# Side-chain replacements in a nanobody against a bacterial RNA helicase

The starting design was a 119-residue nanobody: QVQLVESGGGMVQPGGSLRLSCAASGFTISDYLMSWVRRAPGKGPEWVSYITSILGKTLYADSVKGRFTISRDNAKNTLYLQMNSLKPEDTALYYCARLDPDDLFEGYWGQGTQVTVSS

Its target was a bacterial RNA helicase, possibly a single domain of it: MKPNDVAAWMLALIEREGCLYQDDVVDYLVKQDAEELLRENADGNLVVGTQVLTAFRKLTESDVVWVKPDRYWRFRVAEDEPGREARG

Folding the sequences together gives this model.
Amino acid sequence: MKPNDVAAWMLALIEREGCLYQDDVVDYLVKQDAEELLRENADGNLVVGTQVLTAFRKLTESDVVWVKPDRYWRFRVAEDEPGREARG
Amino acid sequence: QVQLVESGGGMVQPGGSLRLSCAASGFTISDYLMSWVRRAPGKGPEWVSYITSILGKTLYADSVKGRFTISRDNAKNTLYLQMNSLKPEDTALYYCARLDPDDLFEGYWGQGTQVTVSS
């Protein structure tokens, strides 16, 4: 399982469900024994690794935003501020 | 019934081109993550390209980037792989796949079409 495979899968989930929580990606990668695609954040929690996030950003460009307070991705809407992050 | 039928494979010299087709029935290809997967002799599957449903974003394995182009014709419910600048390393059985986002490795696959690149 490579970063590009995970990025394609992440976008496909957003396309089907409307949003994608990071915890669901982490849970899937743990179940697939792909922990090399994860990292530990400063709080000691597992999060999606840098290689996957880089591939995902490249794939989605400005079409998907990270909603930081709720820790999920969704499609951008006209009310969103410029950039990859949204307040919720 | 979900069906995927690949065609367009064959023998070609290095540097040549082929266009693979995948005729889908029983579902609408634009509703799903679609992929071309290849299996070279003695090797496991390699996902060479993806096209996503709504945004139609494309992804390529590094080994084929710049040489292969995935596309679809929604009116014909058909997936394509244009393969240019073919190398002997591209020799494989090529499958069209409809992938399940709940489990990336589960889905529907066709029977495959053989591509052989040889002098």

All structures and binding effects came from computation rather than measurement. Numbering is sequential along each chain, not by an antibody scheme, and residues belong to the binder unless assigned to the target.

The nanobody sat against a mostly helical surface. In CDR2, Tyr50 hydrogen-bonded to target Asp5, residues 52 to 55 surrounded target Glu15, and Lys57 formed a salt bridge with target Asp63. Leu33 of CDR1 covered target Ala8 and Ala12, while CDR3 reached across target Trp9, Arg16 and Tyr28. This design was the first lead, and each round modified the best design then available.

## Round 1

Tyr50 was changed to Lys, Ile54 to Asn, Asp103 to Tyr and Leu104 to Arg. Tyr50 had rested on target Asp5 and Ala8, Ile54 on target Glu15, and Leu104 on target Asp5 and Trp9. Asp103 had hydrogen-bonded to target Tyr28.

These replacements seemed to hurt predicted binding severely and were dropped. No reliable pose emerged. Making three packing residues polar or charged may have been responsible.

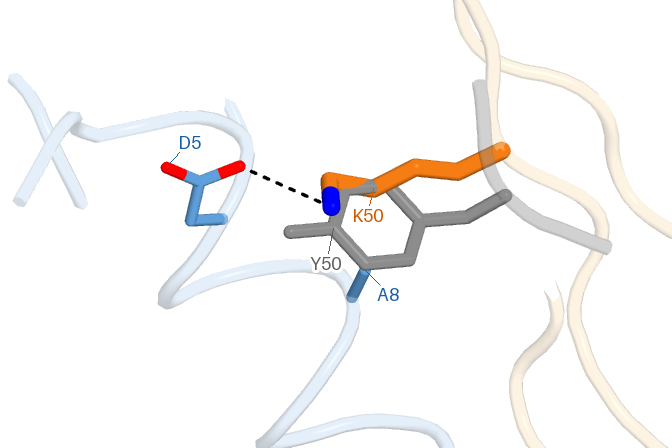
Tyr50 to Lys, with the old side chain gray, the new one orange, and target Asp5 and Ala8 blue. In every panel, a dashed line is a polar contact in that particular model; a bond that most other predictions lack is treated as absent in the text.

## Round 2

Tyr50 to Leu and Ile54 to Thr altered the same CDR2 contacts, while Phe105 to Leu replaced a CDR3 ring lying on target Met1.

Swapping these in was predicted to leave a far weaker binder, so the starting design remained. The variant could not be placed with confidence. Leucine lacks tyrosine's hydroxyl, so losing the bond to target Asp5 was one possible cause.

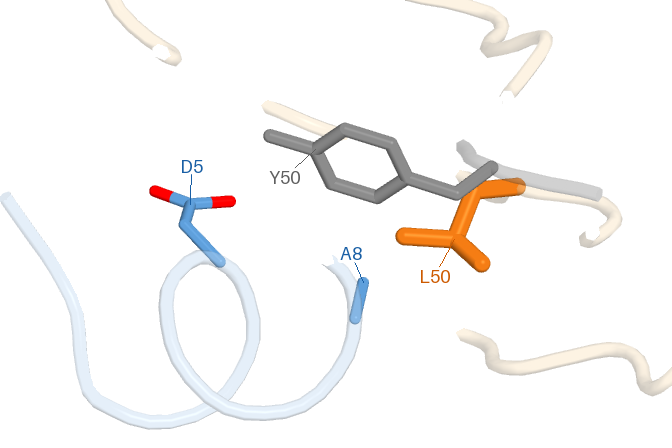
Tyr50 to Leu beside target Asp5 and Ala8.

## Round 3

Tyr50 to Lys was paired with Asp102 to Gln. In CDR3, Asp102 had formed a salt bridge with target Arg16 while lying near the like charge of target Glu17.

Predicted affinity diminished sharply versus the current lead, which was kept. The binding geometry was again uncertain. Every variant lacking Tyr50 had fared badly, suggesting that its ring and hydroxyl mattered, although it was never replaced alone.

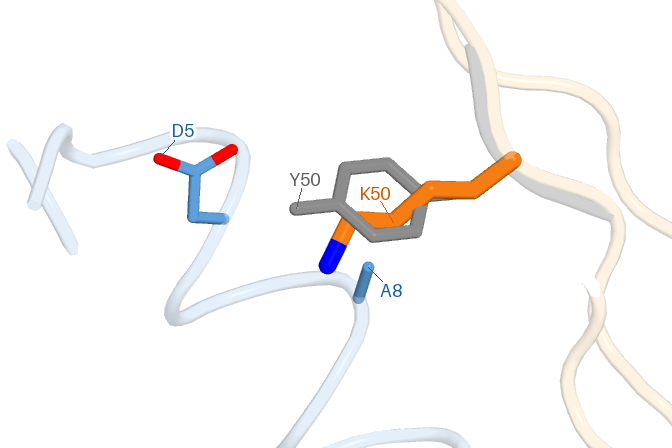
Tyr50 to Lys, overlaid on the earlier pose, with target Asp5 and Ala8.

## Round 4

The replacements were Thr52 to Ser, Asp102 to Glu and Leu104 to Ile. Thr52 had touched target Leu11 and hydrogen-bonded to target Glu15. Asp102 had paired with target Arg16, and the Leu104 backbone had bonded to target Tyr28.

Predicted binding improved, and this variant became the current lead. Ser52 preserved threonine's contacts, and Ile104 still lay on target Asp5 and Trp9 but lacked the backbone bond. Glu102 left the salt bridge and only grazed target Trp9 and Tyr28. Reduced repulsion from target Glu17 may have helped, but the contacts gave no clear explanation.

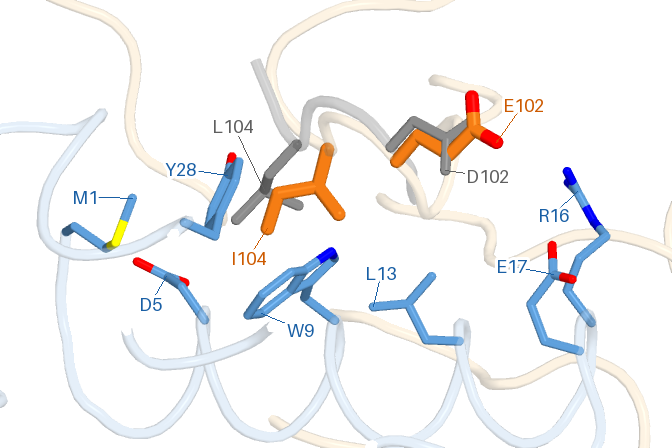
Leu104 to Ile and Asp102 to Glu among target Met1, Asp5, Trp9, Leu13, Arg16, Glu17 and Tyr28.

## Round 5

CDR2 received Ser53 to Asn, Leu55 to His and Thr58 to Gly. Ser53 and Leu55 had hydrogen-bonded to target Glu15, with Leu55 also resting on target Asp63 and Phe75. Thr58 had brushed target Leu59.

The set appeared very damaging to modelled binding and was discarded. No dependable complex was obtained. A more polar residue beside target Phe75, or extra flexibility from glycine, could have unsettled the loop.

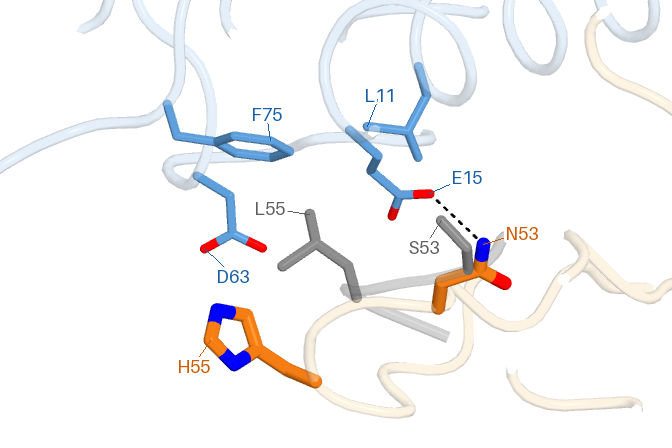
Leu55 to His and Ser53 to Asn near target Leu11, Glu15, Asp63 and Phe75.

## Round 6

Tyr32 to Phe changed a CDR1 residue in marginal contact with target Arg16, and Leu55 to Ile reshaped the side chain against target Asp63 and Phe75.

The swap gave a weaker predicted binder and was not adopted. Phe32 made no lasting contact, and Ile55 traded target Asp63 for target Leu11. CDR3 also lost hydrogen bonds to target Trp9 and Tyr28, suggesting that even these conservative changes shifted how the nanobody sat.

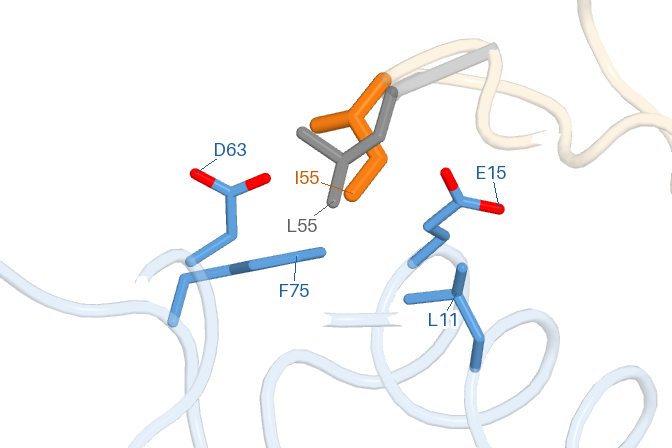
Leu55 to Ile with target Leu11, Glu15, Asp63 and Phe75.

## Round 7

Ser52 to Asp and Ile54 to Leu replaced residues that had both hydrogen-bonded to target Glu15, the latter through its backbone.

Computed affinity fell far below that of the current lead, which stood. No convincing pose was found. Aspartate would put a negative charge beside target Glu15 in place of a hydrogen-bond donor, a plausible cause that was not tested separately.

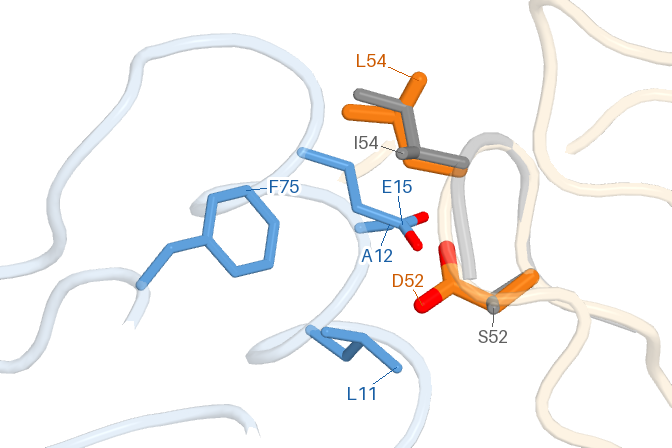
Ser52 to Asp and Ile54 to Leu, superimposed on the earlier pose, with target Leu11, Ala12, Glu15 and Phe75.

## Round 8

In CDR3, Pro101 was changed to Leu and Asp103 to Asn. Pro101 had lain against target Ala12, Leu13 and Arg16, its backbone bonded to target Trp9. Asp103 had bonded to target Tyr28.

The takeaway was better predicted binding, and both replacements were carried forward. Leu101 kept proline's contacts and added packing against target Trp9, whereas Asn103 only skimmed the surface. Ile104 gained a backbone bond to target Tyr28, and Asp100 lost its salt bridge to target Arg16. Fuller coverage of the hydrophobic patch may have outweighed the polar losses.

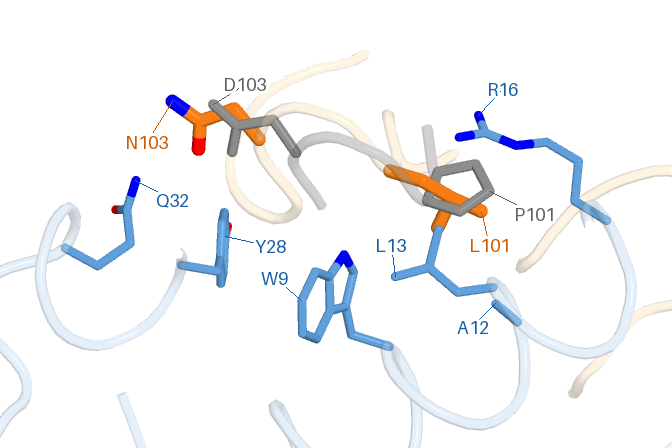
Pro101 to Leu and Asp103 to Asn with target Trp9, Ala12, Leu13, Arg16, Tyr28 and Gln32.

## Round 9

Ile29 to Phe changed a CDR1 residue with no persistent target contact. Ser53 to Ala removed a hydroxyl that had bonded to target Glu15.

The pair seemed not to matter for predicted binding, and the current lead was unchanged. Phe29 stayed off the interface, and Ala53 kept the backbone bond to target Glu15, implying that the hydroxyl was dispensable.

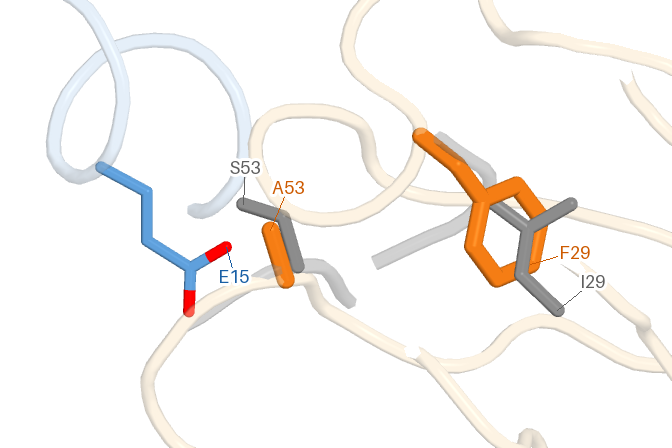
Ser53 to Ala and Ile29 to Phe, shown with target Glu15.

## Round 10

This round combined Ser53 to Thr, Leu59 to His and Phe105 to Gly. Ser53 had bonded to target Glu15, binder Leu59 had nestled against target Asn4, Ala8 and Leu59, and Phe105 had covered target Met1 and Asp5.

The exchange produced a much weaker binder in the prediction and was rejected. Its placement was unresolved, though histidine may have suited the largely nonpolar surroundings of position 59 poorly.

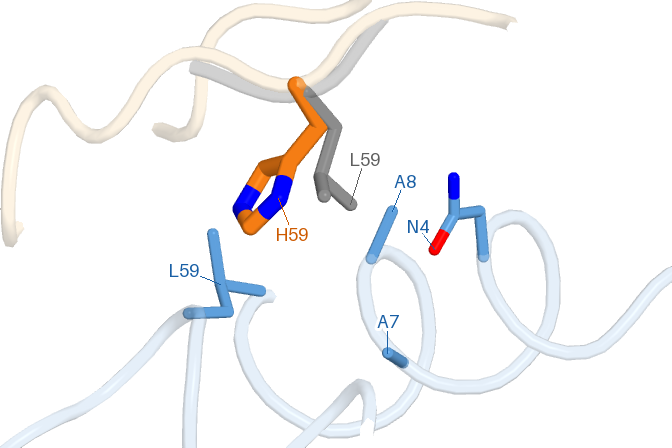
Binder Leu59 to His, laid over the earlier pose, with target Asn4, Ala7, Ala8 and Leu59.

## Round 11

Ser53 to Ala returned with Leu99 to Asp, Glu102 to Arg and Phe105 to Leu. In the current lead, Leu99 had no stable contact, Glu102 paired with target Arg16, and Phe105 touched target Met1 and Asp5.

Predicted affinity was roughly retained, and the current lead stayed. Asp99 did not engage, Arg102 grazed target Tyr28, and Leu105 touched target Asp5. The salt bridge appeared expendable, perhaps offset by a new Asp100 backbone bond to target Arg16 and broader packing by Ile104.

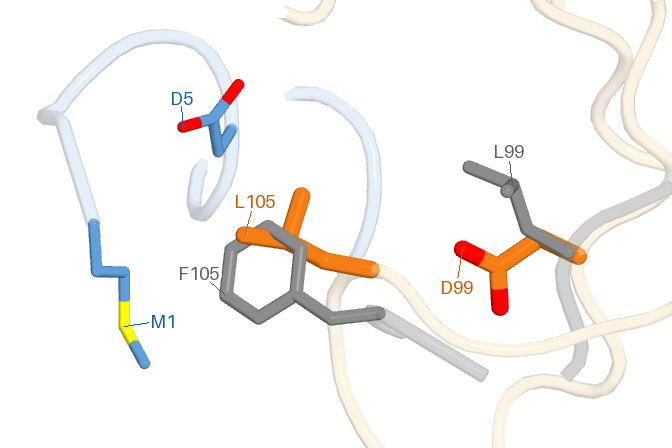
Phe105 to Leu and Leu99 to Asp, shown with target Met1 and Asp5.

## Round 12

Leu55 was changed to Asn, Leu59 to Arg and Phe105 to Leu. Their packing partners had included target Phe75, Ala8 and Met1, respectively.

Modelled binding deteriorated greatly, and nothing was kept. No trustworthy pose resulted. Because Leu105 had been tolerated in round 11, the loss of the hydrophobic CDR2 side chains was the likelier cause.

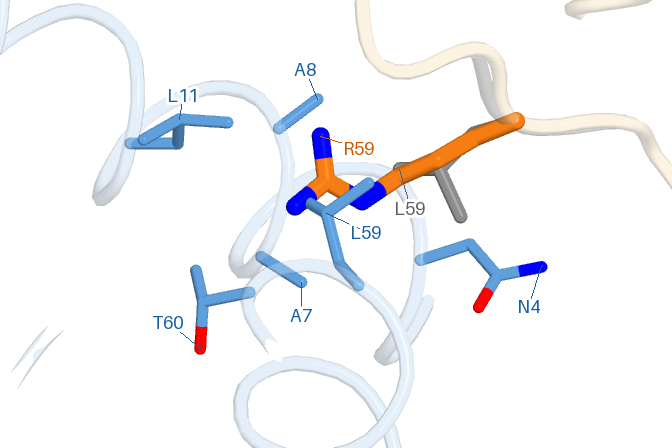
Binder Leu59 to Arg, overlaid on the earlier pose, with target Asn4, Ala7, Ala8, Leu11, Leu59 and Thr60.

## Round 13

Leu59 to Asn changed the residue against target Asn4, Ala8 and Leu59, and Leu101 to Phe enlarged the one covering target Trp9, Ala12, Leu13 and Arg16.

Together they seemed to harm predicted binding badly and were set aside. The pose was too uncertain to interpret. Lost hydrophobic contact at position 59 would fit rounds 10 and 12, although crowding by Phe101 was also possible.

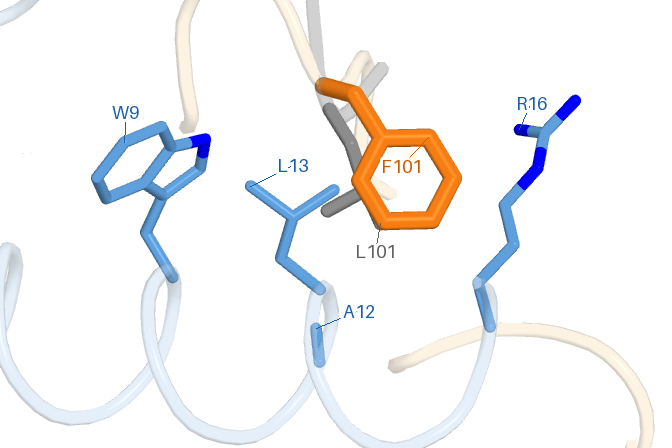
Leu101 to Phe beside target Trp9, Ala12, Leu13 and Arg16.

## Round 14

The replacements were Leu33 to Met, Thr58 to Leu, Leu101 to Val and Phe105 to Gly. Leu33 and Leu101 had both touched target Ala12, Thr58 had skirted target Leu59, and Phe105 had covered target Met1 and Asp5.

Swapping these in left a binder predicted to be about equally good, so the current lead remained. Met33 additionally reached target Leu11, and Leu58 stayed peripheral. Val101 stopped packing against target Trp9 and Arg16, and Gly105 lost contact. Gains elsewhere, including Tyr32 against target Arg16, may have balanced these losses.

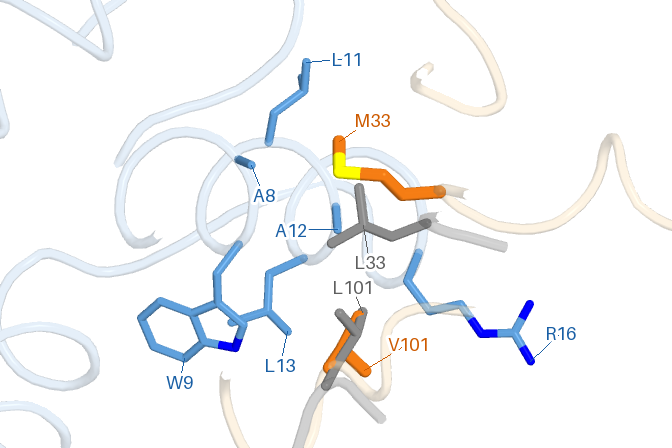
Leu101 to Val and Leu33 to Met with target Ala8, Trp9, Leu11, Ala12, Leu13 and Arg16.

## Round 15

Ser53 was changed to Tyr, Lys57 to Met and Ile104 to Phe. Lys57 had formed salt bridges with target Glu61 and Asp63, Ser53 had bonded to target Glu15, and Ile104 had contacted target Trp9 and Tyr28.

Predicted affinity dropped steeply, leaving the current lead in place. Tyr53 and Phe104 both made additional contacts, while Met57 touched target Leu11 and Asp63 without any charge pairing. The extra contacts apparently could not replace the salt bridges, though the bulky rings may have carried their own cost.

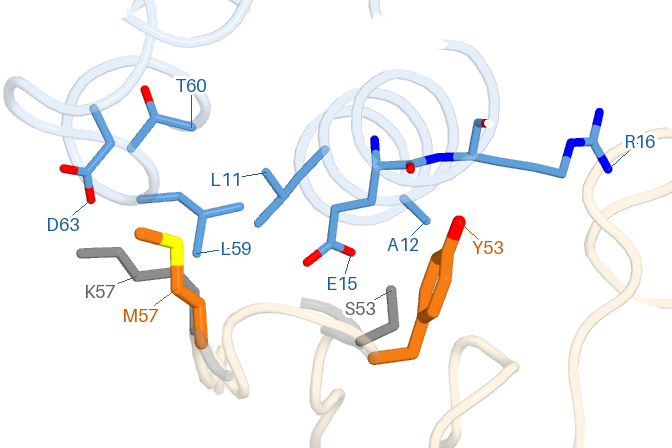
Lys57 to Met and Ser53 to Tyr among target Leu11, Ala12, Glu15, Arg16, Leu59, Thr60 and Asp63.

## Round 16

Leu55 to Tyr and Lys57 to Ile altered the residues beside target Asp63. Ile104 to Met and Phe105 to Arg altered those on target Trp9 and Met1, respectively.

Computed binding deteriorated markedly, and the variant was dropped. Tyr55 still met target Phe75, and Ile57 lay on target Leu11 and Leu59 without salt bridges. Met104 lacked the bond to target Tyr28, and Arg105 scarcely reached target Gln32. As in round 15, removing the positive charge at position 57 probably contributed.

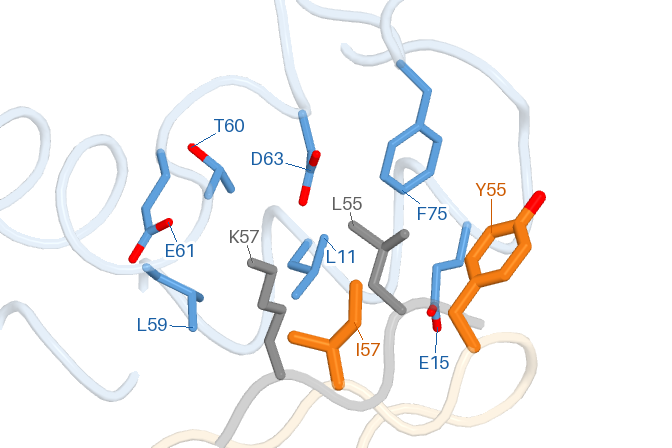
Lys57 to Ile and Leu55 to Tyr among target Leu11, Glu15, Leu59, Thr60, Glu61, Asp63 and Phe75.

## Round 17

Ile29 to Phe and Ser53 to Ala were joined by Asn103 to Arg and Phe105 to Leu. Asn103 had lightly touched target Tyr28 and Gln32, and Phe105 had rested on target Met1 and Asp5.

The combination seemed to help predicted binding, and all four replacements were kept. Leu105 preserved phenylalanine's contacts, while Arg103 only brushed target Tyr28. Lys57 gained packing against target Thr60 and Asp63, as did Leu99 against target Trp9. Since the first two replacements had been neutral in round 9, the benefit probably involved Arg103, Leu105 or both, though their own contacts did not explain it.

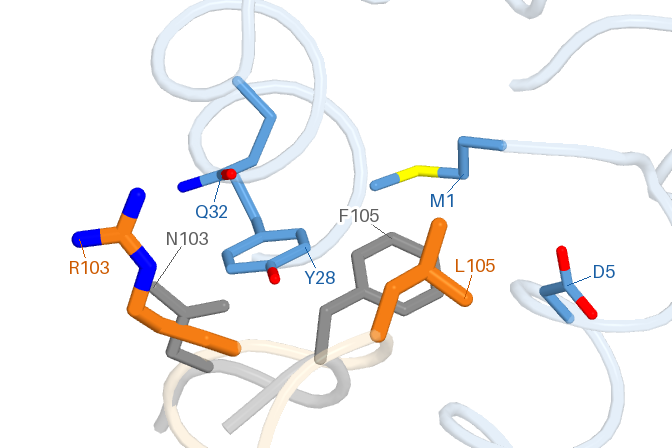
Phe105 to Leu and Asn103 to Arg with target Met1, Asp5, Tyr28 and Gln32.

## The final design and the target's preferences

Round 17 gave the best design overall: QVQLVESGGGMVQPGGSLRLSCAASGFTFSDYLMSWVRRAPGKGPEWVSYISAILGKTLYADSVKGRFTISRDNAKNTLYLQMNSLKPEDTALYYCARLDLERILEGYWGQGTQVTVSS

It carried the replacements from rounds 4, 8 and 17 and was predicted to bind far better than the starting design, with a confidently modelled interface.

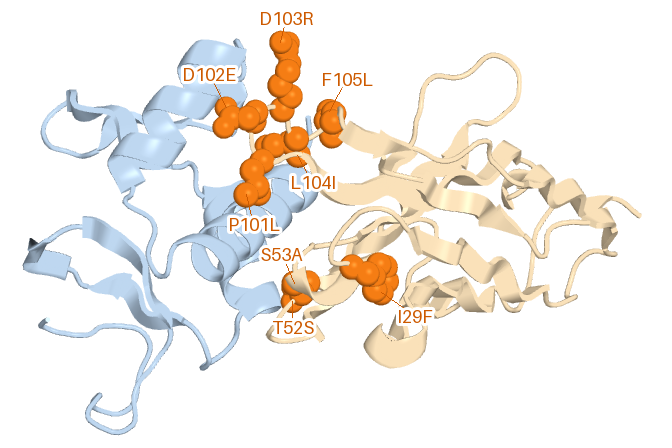
The final complex, with the target pale blue, the binder pale orange and side chains differing from the start as orange spheres.

Because replacements always came in groups, preferences at single positions remained inferences. The predictions favored a largely conserved CDR2: tyrosine at 50 against target Asp5 and Ala8, a small hydroxyl-bearing residue at 52, and the backbone of residues 53 to 55 bonded to target Glu15, with serine or alanine at 53 and isoleucine at 54. They also favored leucines at 55 and 59 for packing, and lysine at 57 opposite target Glu61 and Asp63.

CDR3 allowed more variation. Medium-sized aliphatic residues, Leu101 and Ile104, suited the patch around target Trp9, while positions 102, 103 and 105 accepted quite different side chains. The predictions argued against removing Tyr50, placing an acid next to target Glu15, making positions 55 or 59 polar, or neutralizing Lys57, even when contacts were added elsewhere.